The target is an Arm DNA-binding domain-containing protein from Alphaproteobacteria.

Target sequence: MPNYHLTKSKIDRIKATEKEVVYWDEALSGFGLRVKPSGVKSFVIQYRNRQTGRSKRKTLGRYGPTLSLNEAREMARGLLADVLRGADPVAEARSIRQSANMSDLAEQYLSEHA

Starting nanobody, numbered sequentially along the chain: QVQLAESGGGLVQPGGSLRLSCSASGGIDDLDEIGWYRQAPGKQRELVASISGIIRISTNYADSVKGRFTISRDNVEKRVYLEMNNLKPEDTAVYYCNADDNGDKYWGQGTQVTVSS

In silico complex, binder last:
Amino acid sequence: MPNYHLTKSKIDRIKATEKEVVYWDEALSGFGLRVKPSGVKSFVIQYRNRQTGRSKRKTLGRYGPTLSLNEAREMARGLLADVLRGADPVAEARSIRQSANMSDLAEQYLSEHA
Amino acid sequence: QVQLAESGGGLVQPGGSLRLSCSASGGIDDLDEIGWYRQAPGKQRELVASISGIIRISTNYADSVKGRFTISRDNVEKRVYLEMNNLKPEDTAVYYCNADDNGDKYWGQGTQVTVSS
Repeated sequence: MPNYHLTKSKIDRIKATEKEVVYWDEALSGFGLRVKPSGVKSFVIQYRNRQTGRSKRKTLGRYGPTLSLNEAREMARGLLADVLRGADPVAEARSIRQSANMSDLAEQYLSEHA
Repeated sequence: QVQLAESGGGLVQPGGSLRLSCSASGGIDDLDEIGWYRQAPGKQRELVASISGIIRISTNYADSVKGRFTISRDNVEKRVYLEMNNLKPEDTAVYYCNADDNGDKYWGQGTQVTVSS
């Protein structure tokens, strides 16, 4: 059955509805676009925790100038591959954000006190 | 069982500042969809600020608070903050922390902010 994968033009044409809807990417299993009734569009991943068997769904970031479809899909691919290796991609995302935040704070401190 | 607890409310004069804090406990994994809402007497609850995403972090603010309020989040300590500057009497309301974890929505009990001469 041919189904289209997510494309920029499709995402740009999607309209909000009364309910939140997730449009799953055919090209990358577990990657999708969540559209809220407000019209906000965000990329999500969904994966099964191999240790517990439970499904988890996490928001990667908002579709827009700071996160394109191509960037989001590549991030999702990496995180979902980590699941195949037994890693928890949410824990890795938290670690990445913490490292960036501390680096940003240290840079700000140095620029203000150097 | 997820619980959210707000703190930092109080009485301030116009032009003053407050920092609200929301602590999450009871099995919440992270705070990838979280925000602050407020409700003044006789009005509907309205979004004040929200923060979303675990890799690319996005913030959203009500027009009435842009430039005065700043939302931030600490997923390690499971806390979210609202720094409120240049407070106005129309900011008077009960402020609620709201979290969305794995599609389930949770609310705190609220903290009162009163801006009055």

Every structure and binding outcome here is computed rather than measured.

## Trial 1: Ile55Leu

Does Ile55Leu in CDR2 disrupt the binder's association with the target?

Prediction: No, association is promoted, and the variant becomes the incumbent. Both residues form a backbone hydrogen bond with target Leu60 and touch Met75 and Ala93. Leucine trades contact with target Leu79 for Leu60 and Ile96, perhaps fitting this hydrophobic patch better.

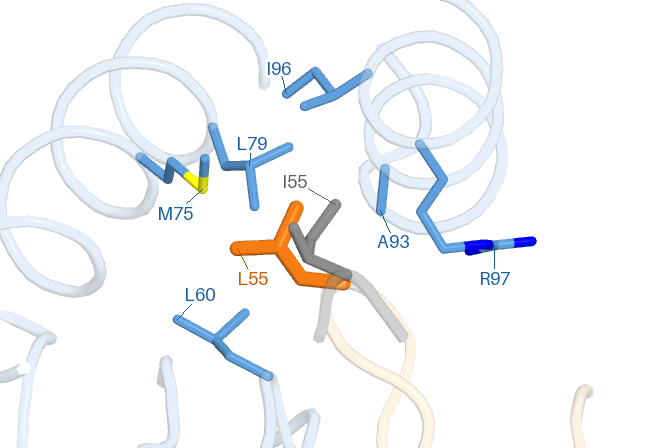
Ile55Leu near target Leu60, Met75 and Ile96, with the old side chain gray, the new one orange and target residues blue. The close-ups each come from a single predicted structure, whose polar contacts are dashed; the text goes by what most predictions agree on, which may be fewer bonds.

## Trial 2: Ser52Ala

Does Ser52Ala in CDR2 improve binding, or is it a liability?

Prediction: It improves binding and is carried forward. Serine only grazes target Thr59, whereas alanine rests against it, plausibly because a methyl group suits threonine's nonpolar portion. The binder's own Thr59 gains a backbone hydrogen bond to target Arg62.

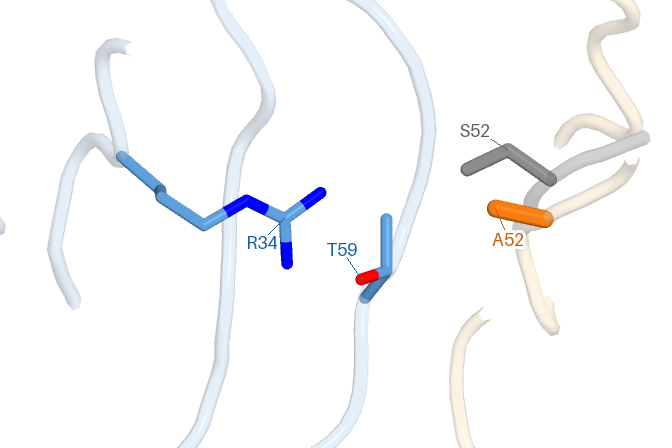
Ser52Ala beside target Arg34 and Thr59.

## Trial 3: Glu33Arg

Is Glu33Arg in CDR1 better, worse or the same as the incumbent for binding?

Prediction: Far worse. Glutamate forms a salt bridge with target Lys36, while arginine finds no lasting partner. The reversed charge is probably unwelcome beside target Arg34 and Lys36.

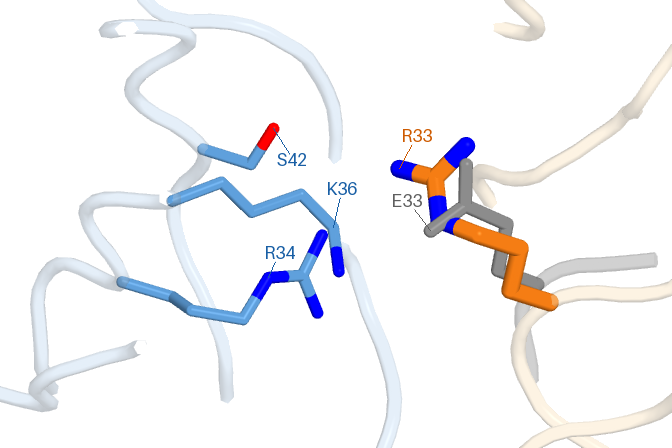
Glu33Arg with target Arg34, Lys36 and Ser42.

## Trial 4: Ile54Gly

I need a binder at least as good as the incumbent. Does Ile54Gly in CDR2 clear that bar?

Prediction: No, it falls far short. Isoleucine nestles against target Leu60 and Ala93 while its backbone hydrogen-bonds to target Thr59, Leu60 and Arg97. With glycine, the binder cannot be placed reliably, suggesting that the side chain anchors this segment.

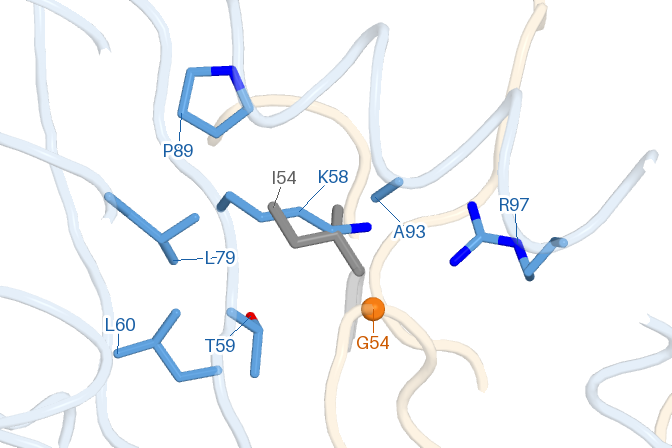
Ile54Gly among target Leu60, Ala93 and Arg97.

## Trial 5: Leu55Ile

Would you expect Leu55Ile to loosen the binder's hold?

Prediction: No, the hold is about the same, and leucine stays. With binder Ala52 present, both isomers touch the same target residues, so leucine's earlier advantage may depend on context.

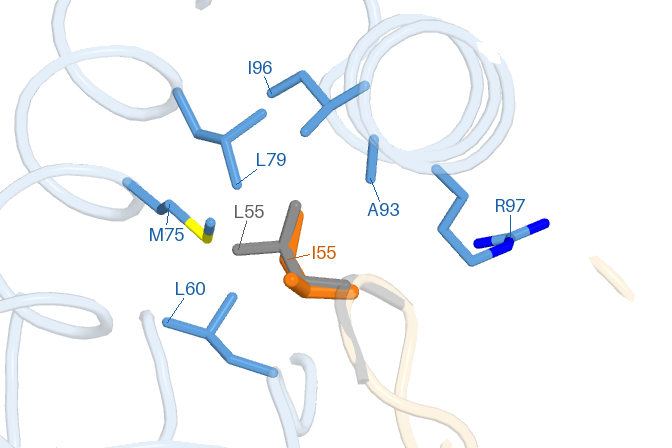
Leu55Ile with target Met75, Leu79 and Ile96.

## Trial 6: Ile54Asp

Does Ile54Asp disrupt association with the target?

Prediction: Yes, severely, and no dependable binding arrangement emerges. Burying a carboxylate where isoleucine meets target Leu60 and Ala93 is likely costly, even with target Arg97 nearby.

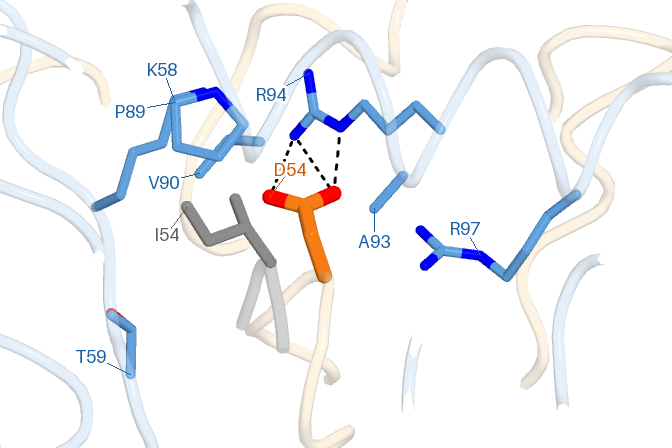
Ile54Asp near target Val90, Ala93 and Arg97.

## Trial 7: Leu55Gly

Does Leu55Gly improve binding, or is it a liability?

Prediction: It's a major liability. The backbone bond to target Leu60 survives, but leucine's hydrophobic contacts vanish. The binder shifts and CDR1 loses backbone bonds to target Lys56 and Lys58, suggesting that leucine helps position both loops.

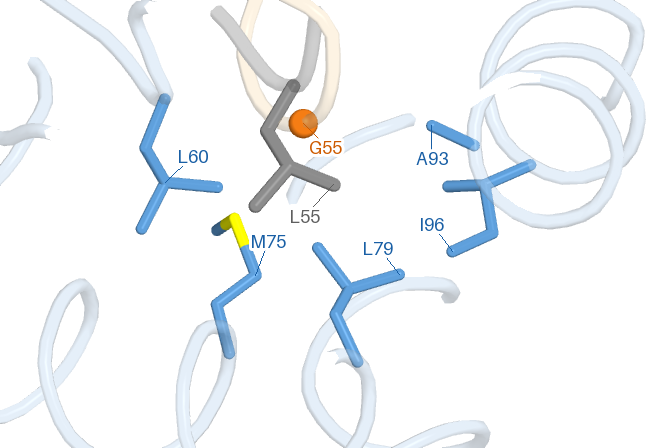
Leu55Gly beside target Leu60, Met75 and Leu79.

## Trial 8: Asp32Trp

Does Asp32Trp in CDR1 make binding better, worse or the same?

Prediction: Much worse. Aspartate forms a salt bridge with target Arg34 and hydrogen bonds with target Thr59. Tryptophan leaves the binder's placement uncertain, probably because a bulky, uncharged ring cannot reproduce that network.

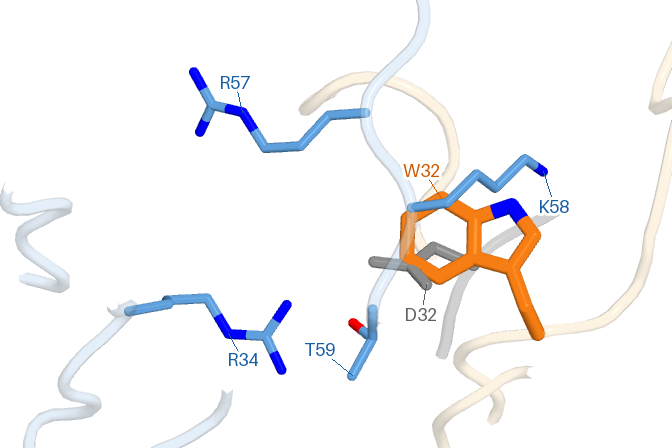
Asp32Trp, overlaid on the earlier design's pose, with target Arg34 and Thr59.

## Trial 9: Gly53Leu

Does Gly53Leu in CDR2 at least match the incumbent?

Prediction: No, it falls far below it. Glycine lightly brushes the target strand from Thr59 to Gly61. Leucine yields no trustworthy complex, perhaps because there is no room for a side chain.

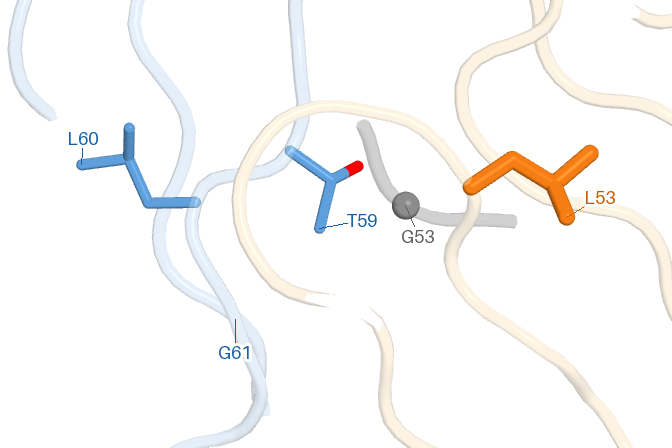
Gly53Leu alongside target Thr59, Leu60 and Gly61.

## Trial 10: Leu55Lys

Would you expect Leu55Lys to loosen the hold?

Prediction: Yes, it loosens greatly. Of leucine's contacts, lysine keeps only target Leu79. The binder moves, and its Ile54 loses backbone bonds to target Leu60 and Arg97. A charge seems ill suited to this nonpolar patch.

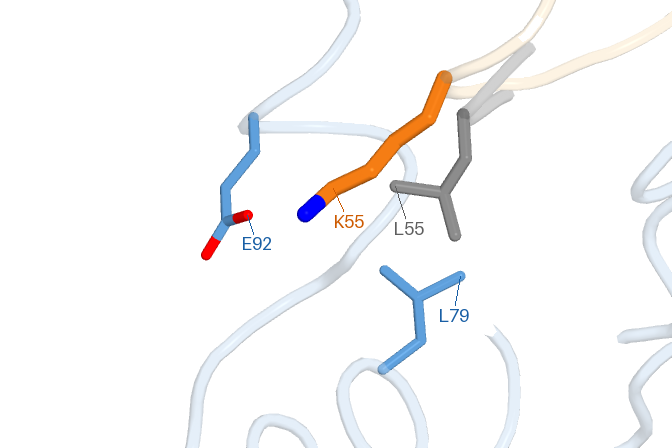
Leu55Lys near target Leu79 and Glu92, with the old binder overlaid on the new pose.

## Trial 11: Arg56Asp

Does Arg56Asp in CDR2 disrupt association?

Prediction: Yes, badly. Arginine hydrogen-bonds to the backbones of target Leu60 and Thr66 and lies against Leu67. Aspartate exchanges all this for a salt bridge with target Arg97, apparently a poor trade.

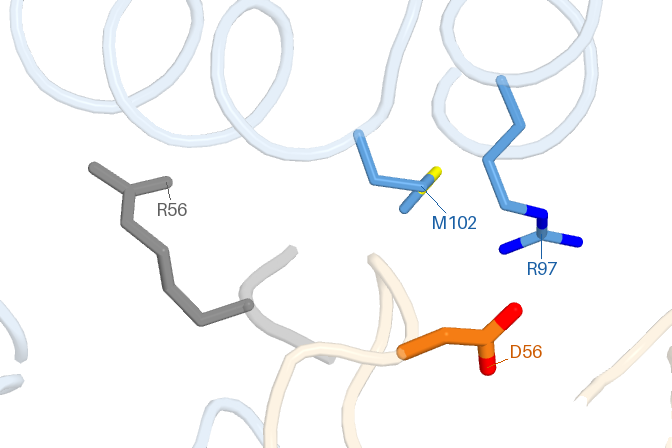
Arg56Asp near target Arg97 and Met102, with the old binder overlaid on the new pose.

## Trial 12: Gly53Ala

Is Gly53Ala an improvement or a liability?

Prediction: It's a serious liability. Where glycine skims the target strand, alanine's backbone bonds to target Arg97 in a shifted complex. CDR1 gains salt bridges but loses backbone bonds to target Lys56 and Lys58. Even a methyl group may be too large here.

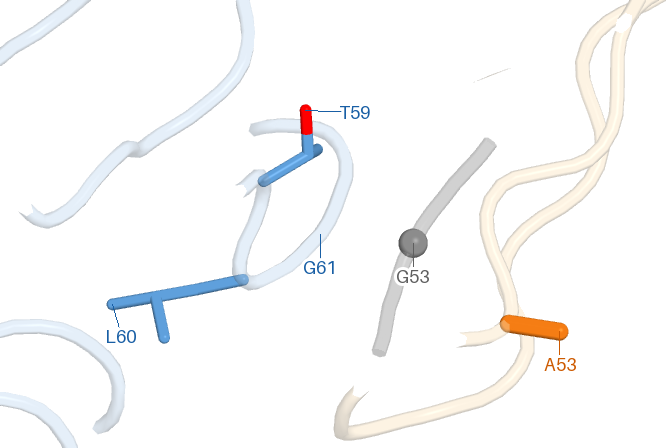
Gly53Ala beside target Thr59, Leu60 and Gly61.

## Trial 13: Ile54Asn

Is Ile54Asn better, worse or the same as the incumbent?

Prediction: Far worse, with no reliable docking. Asparagine is neutral and near isoleucine's size, so together with glycine and aspartate it points to a need for hydrophobic contact with target Leu60 and Ala93.

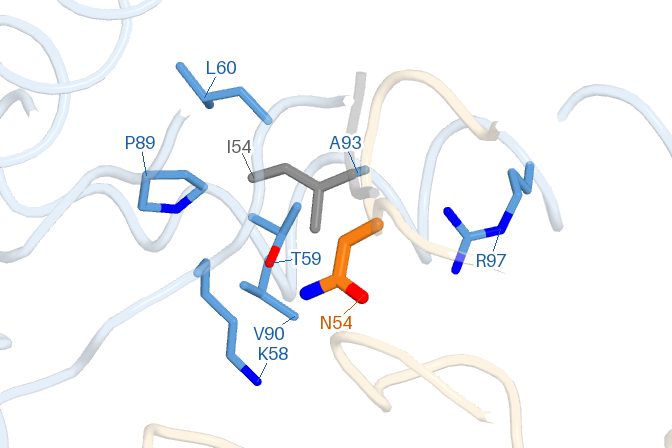
Ile54Asn among target Leu60, Val90 and Ala93.

## Trial 14: Gly53Ser

Does Gly53Ser clear the bar set by the incumbent?

Prediction: No, it misses widely, and the binder's position is uncertain. All three replacements fare poorly, suggesting that lying beside target Thr59 to Gly61 takes glycine's small size or backbone freedom.

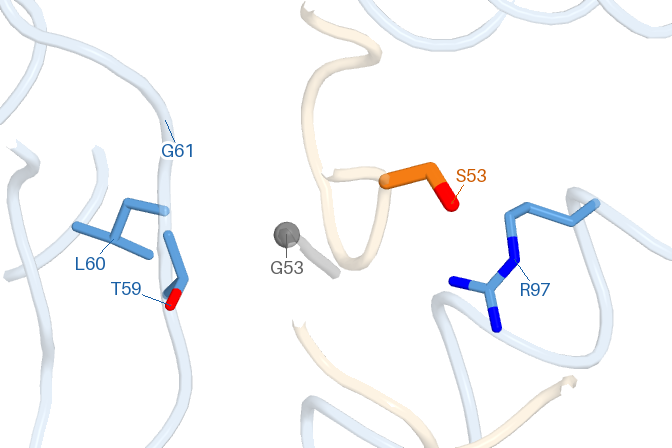
Gly53Ser with target Thr59, Leu60, Gly61 and Arg97.

## Trial 15: Leu31Val

Would you expect Leu31Val in CDR1 to loosen the hold?

Prediction: No, it tightens it, and this variant becomes the incumbent. Both residues hydrogen-bond through their backbone to target Lys58, while binder Asp29 gains contact with target Val90. Valine may help indirectly by shaping the loop.

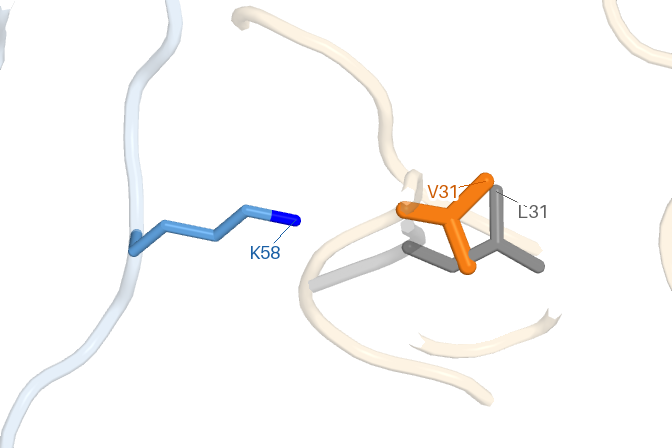
Leu31Val beside target Lys58.

## Trial 16: Arg56Gly

Does Arg56Gly disrupt association?

Prediction: Yes, sharply. In this incumbent, arginine forms a salt bridge with target Glu71 besides contacting Leu60, Thr66 and Leu67. Glycine merely grazes target Arg97, and binder Ile54 loses backbone bonds, suggesting that arginine steadies the loop.

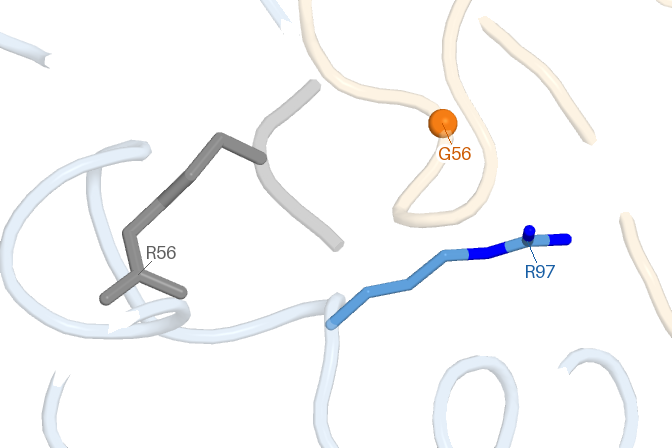
Arg56Gly near target Arg97, with the old binder overlaid on the new pose.

## Trial 17: Asp32Leu

Does Asp32Leu improve binding, or is it a liability?

Prediction: It's a large liability. Leucine touches target Val90 but forfeits aspartate's bonds to target Arg34 and Thr59. Binder Glu33 picks up hydrogen bonds to that threonine, apparently without making up the loss.

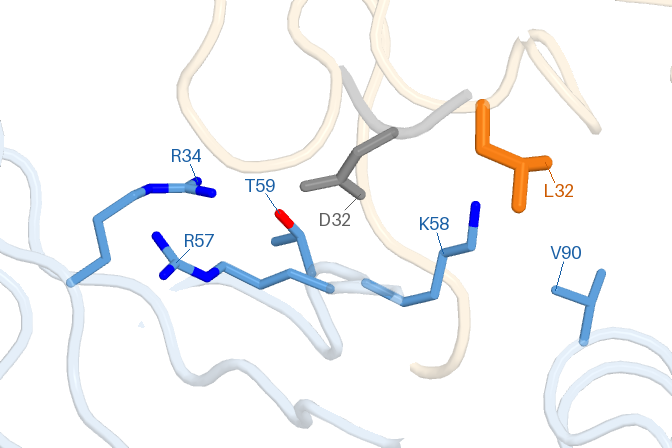
Asp32Leu with target Arg34, Thr59 and Val90.

## Trial 18: Val31Ser

Is binding better, worse or the same with Val31Ser?

Prediction: Much worse. The backbone bond to target Lys58 persists, although binder Asp30 loses its salt bridge to target Lys56. The contacts hardly explain so large a drop; the loop may need nonpolar support here.

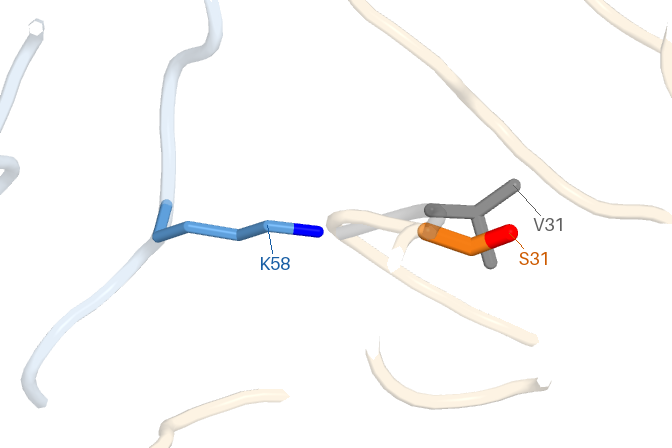
Val31Ser beside target Lys58.

## Trial 19: Asp29Tyr

Is Asp29Tyr in CDR1 at least as good as the incumbent?

Prediction: No, it falls short. Tyrosine keeps the backbone bond to target Lys58 and contact with Val90. It leans against target Arg94 where aspartate forms a salt bridge, so the lost charge probably matters.

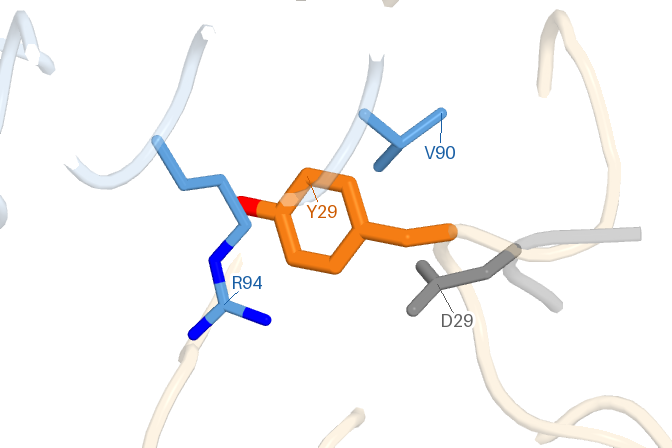
Asp29Tyr with target Val90 and Arg94.

## What this target wants

The best design combines Leu31Val, Ser52Ala and Ile55Leu, and is predicted to bind far better than the starting nanobody.

Final sequence: QVQLAESGGGLVQPGGSLRLSCSASGGIDDVDEIGWYRQAPGKQRELVASIAGILRISTNYADSVKGRFTISRDNVEKRVYLEMNNLKPEDTAVYYCNADDNGDKYWGQGTQVTVSS

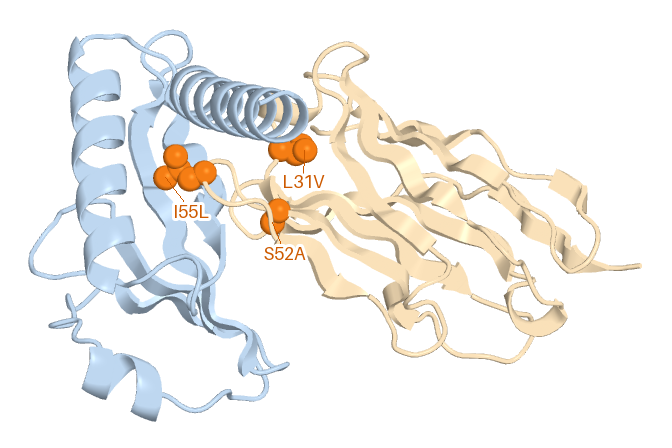
The final complex, with the target pale blue, the binder pale orange and the changed side chains Val31, Ala52 and Leu55 as orange spheres.

The predictions favor an acidic CDR1 facing the target's basic residues: binder Asp29, Asp30, Asp32 and Glu33 pair with target Arg94, Lys56, Arg34 and Lys36, respectively. At binder position 31, compact, nonpolar valine does best of the residues tried.

In CDR2, they favor alanine at 52, glycine at 53, isoleucine at 54 and leucine or isoleucine at 55. This segment pairs its backbone with the target strand at Thr59 and Leu60 and covers the neighboring hydrophobic patch. Position 56 favors arginine, which reaches target Thr66, Leu67 and Glu71.

Binder changes that the predictions disfavor are adding a side chain at 53, putting glycine or polar residues at 54 or 55, using serine at 31, replacing Arg56, and removing the negative charge at 29, 32 or 33.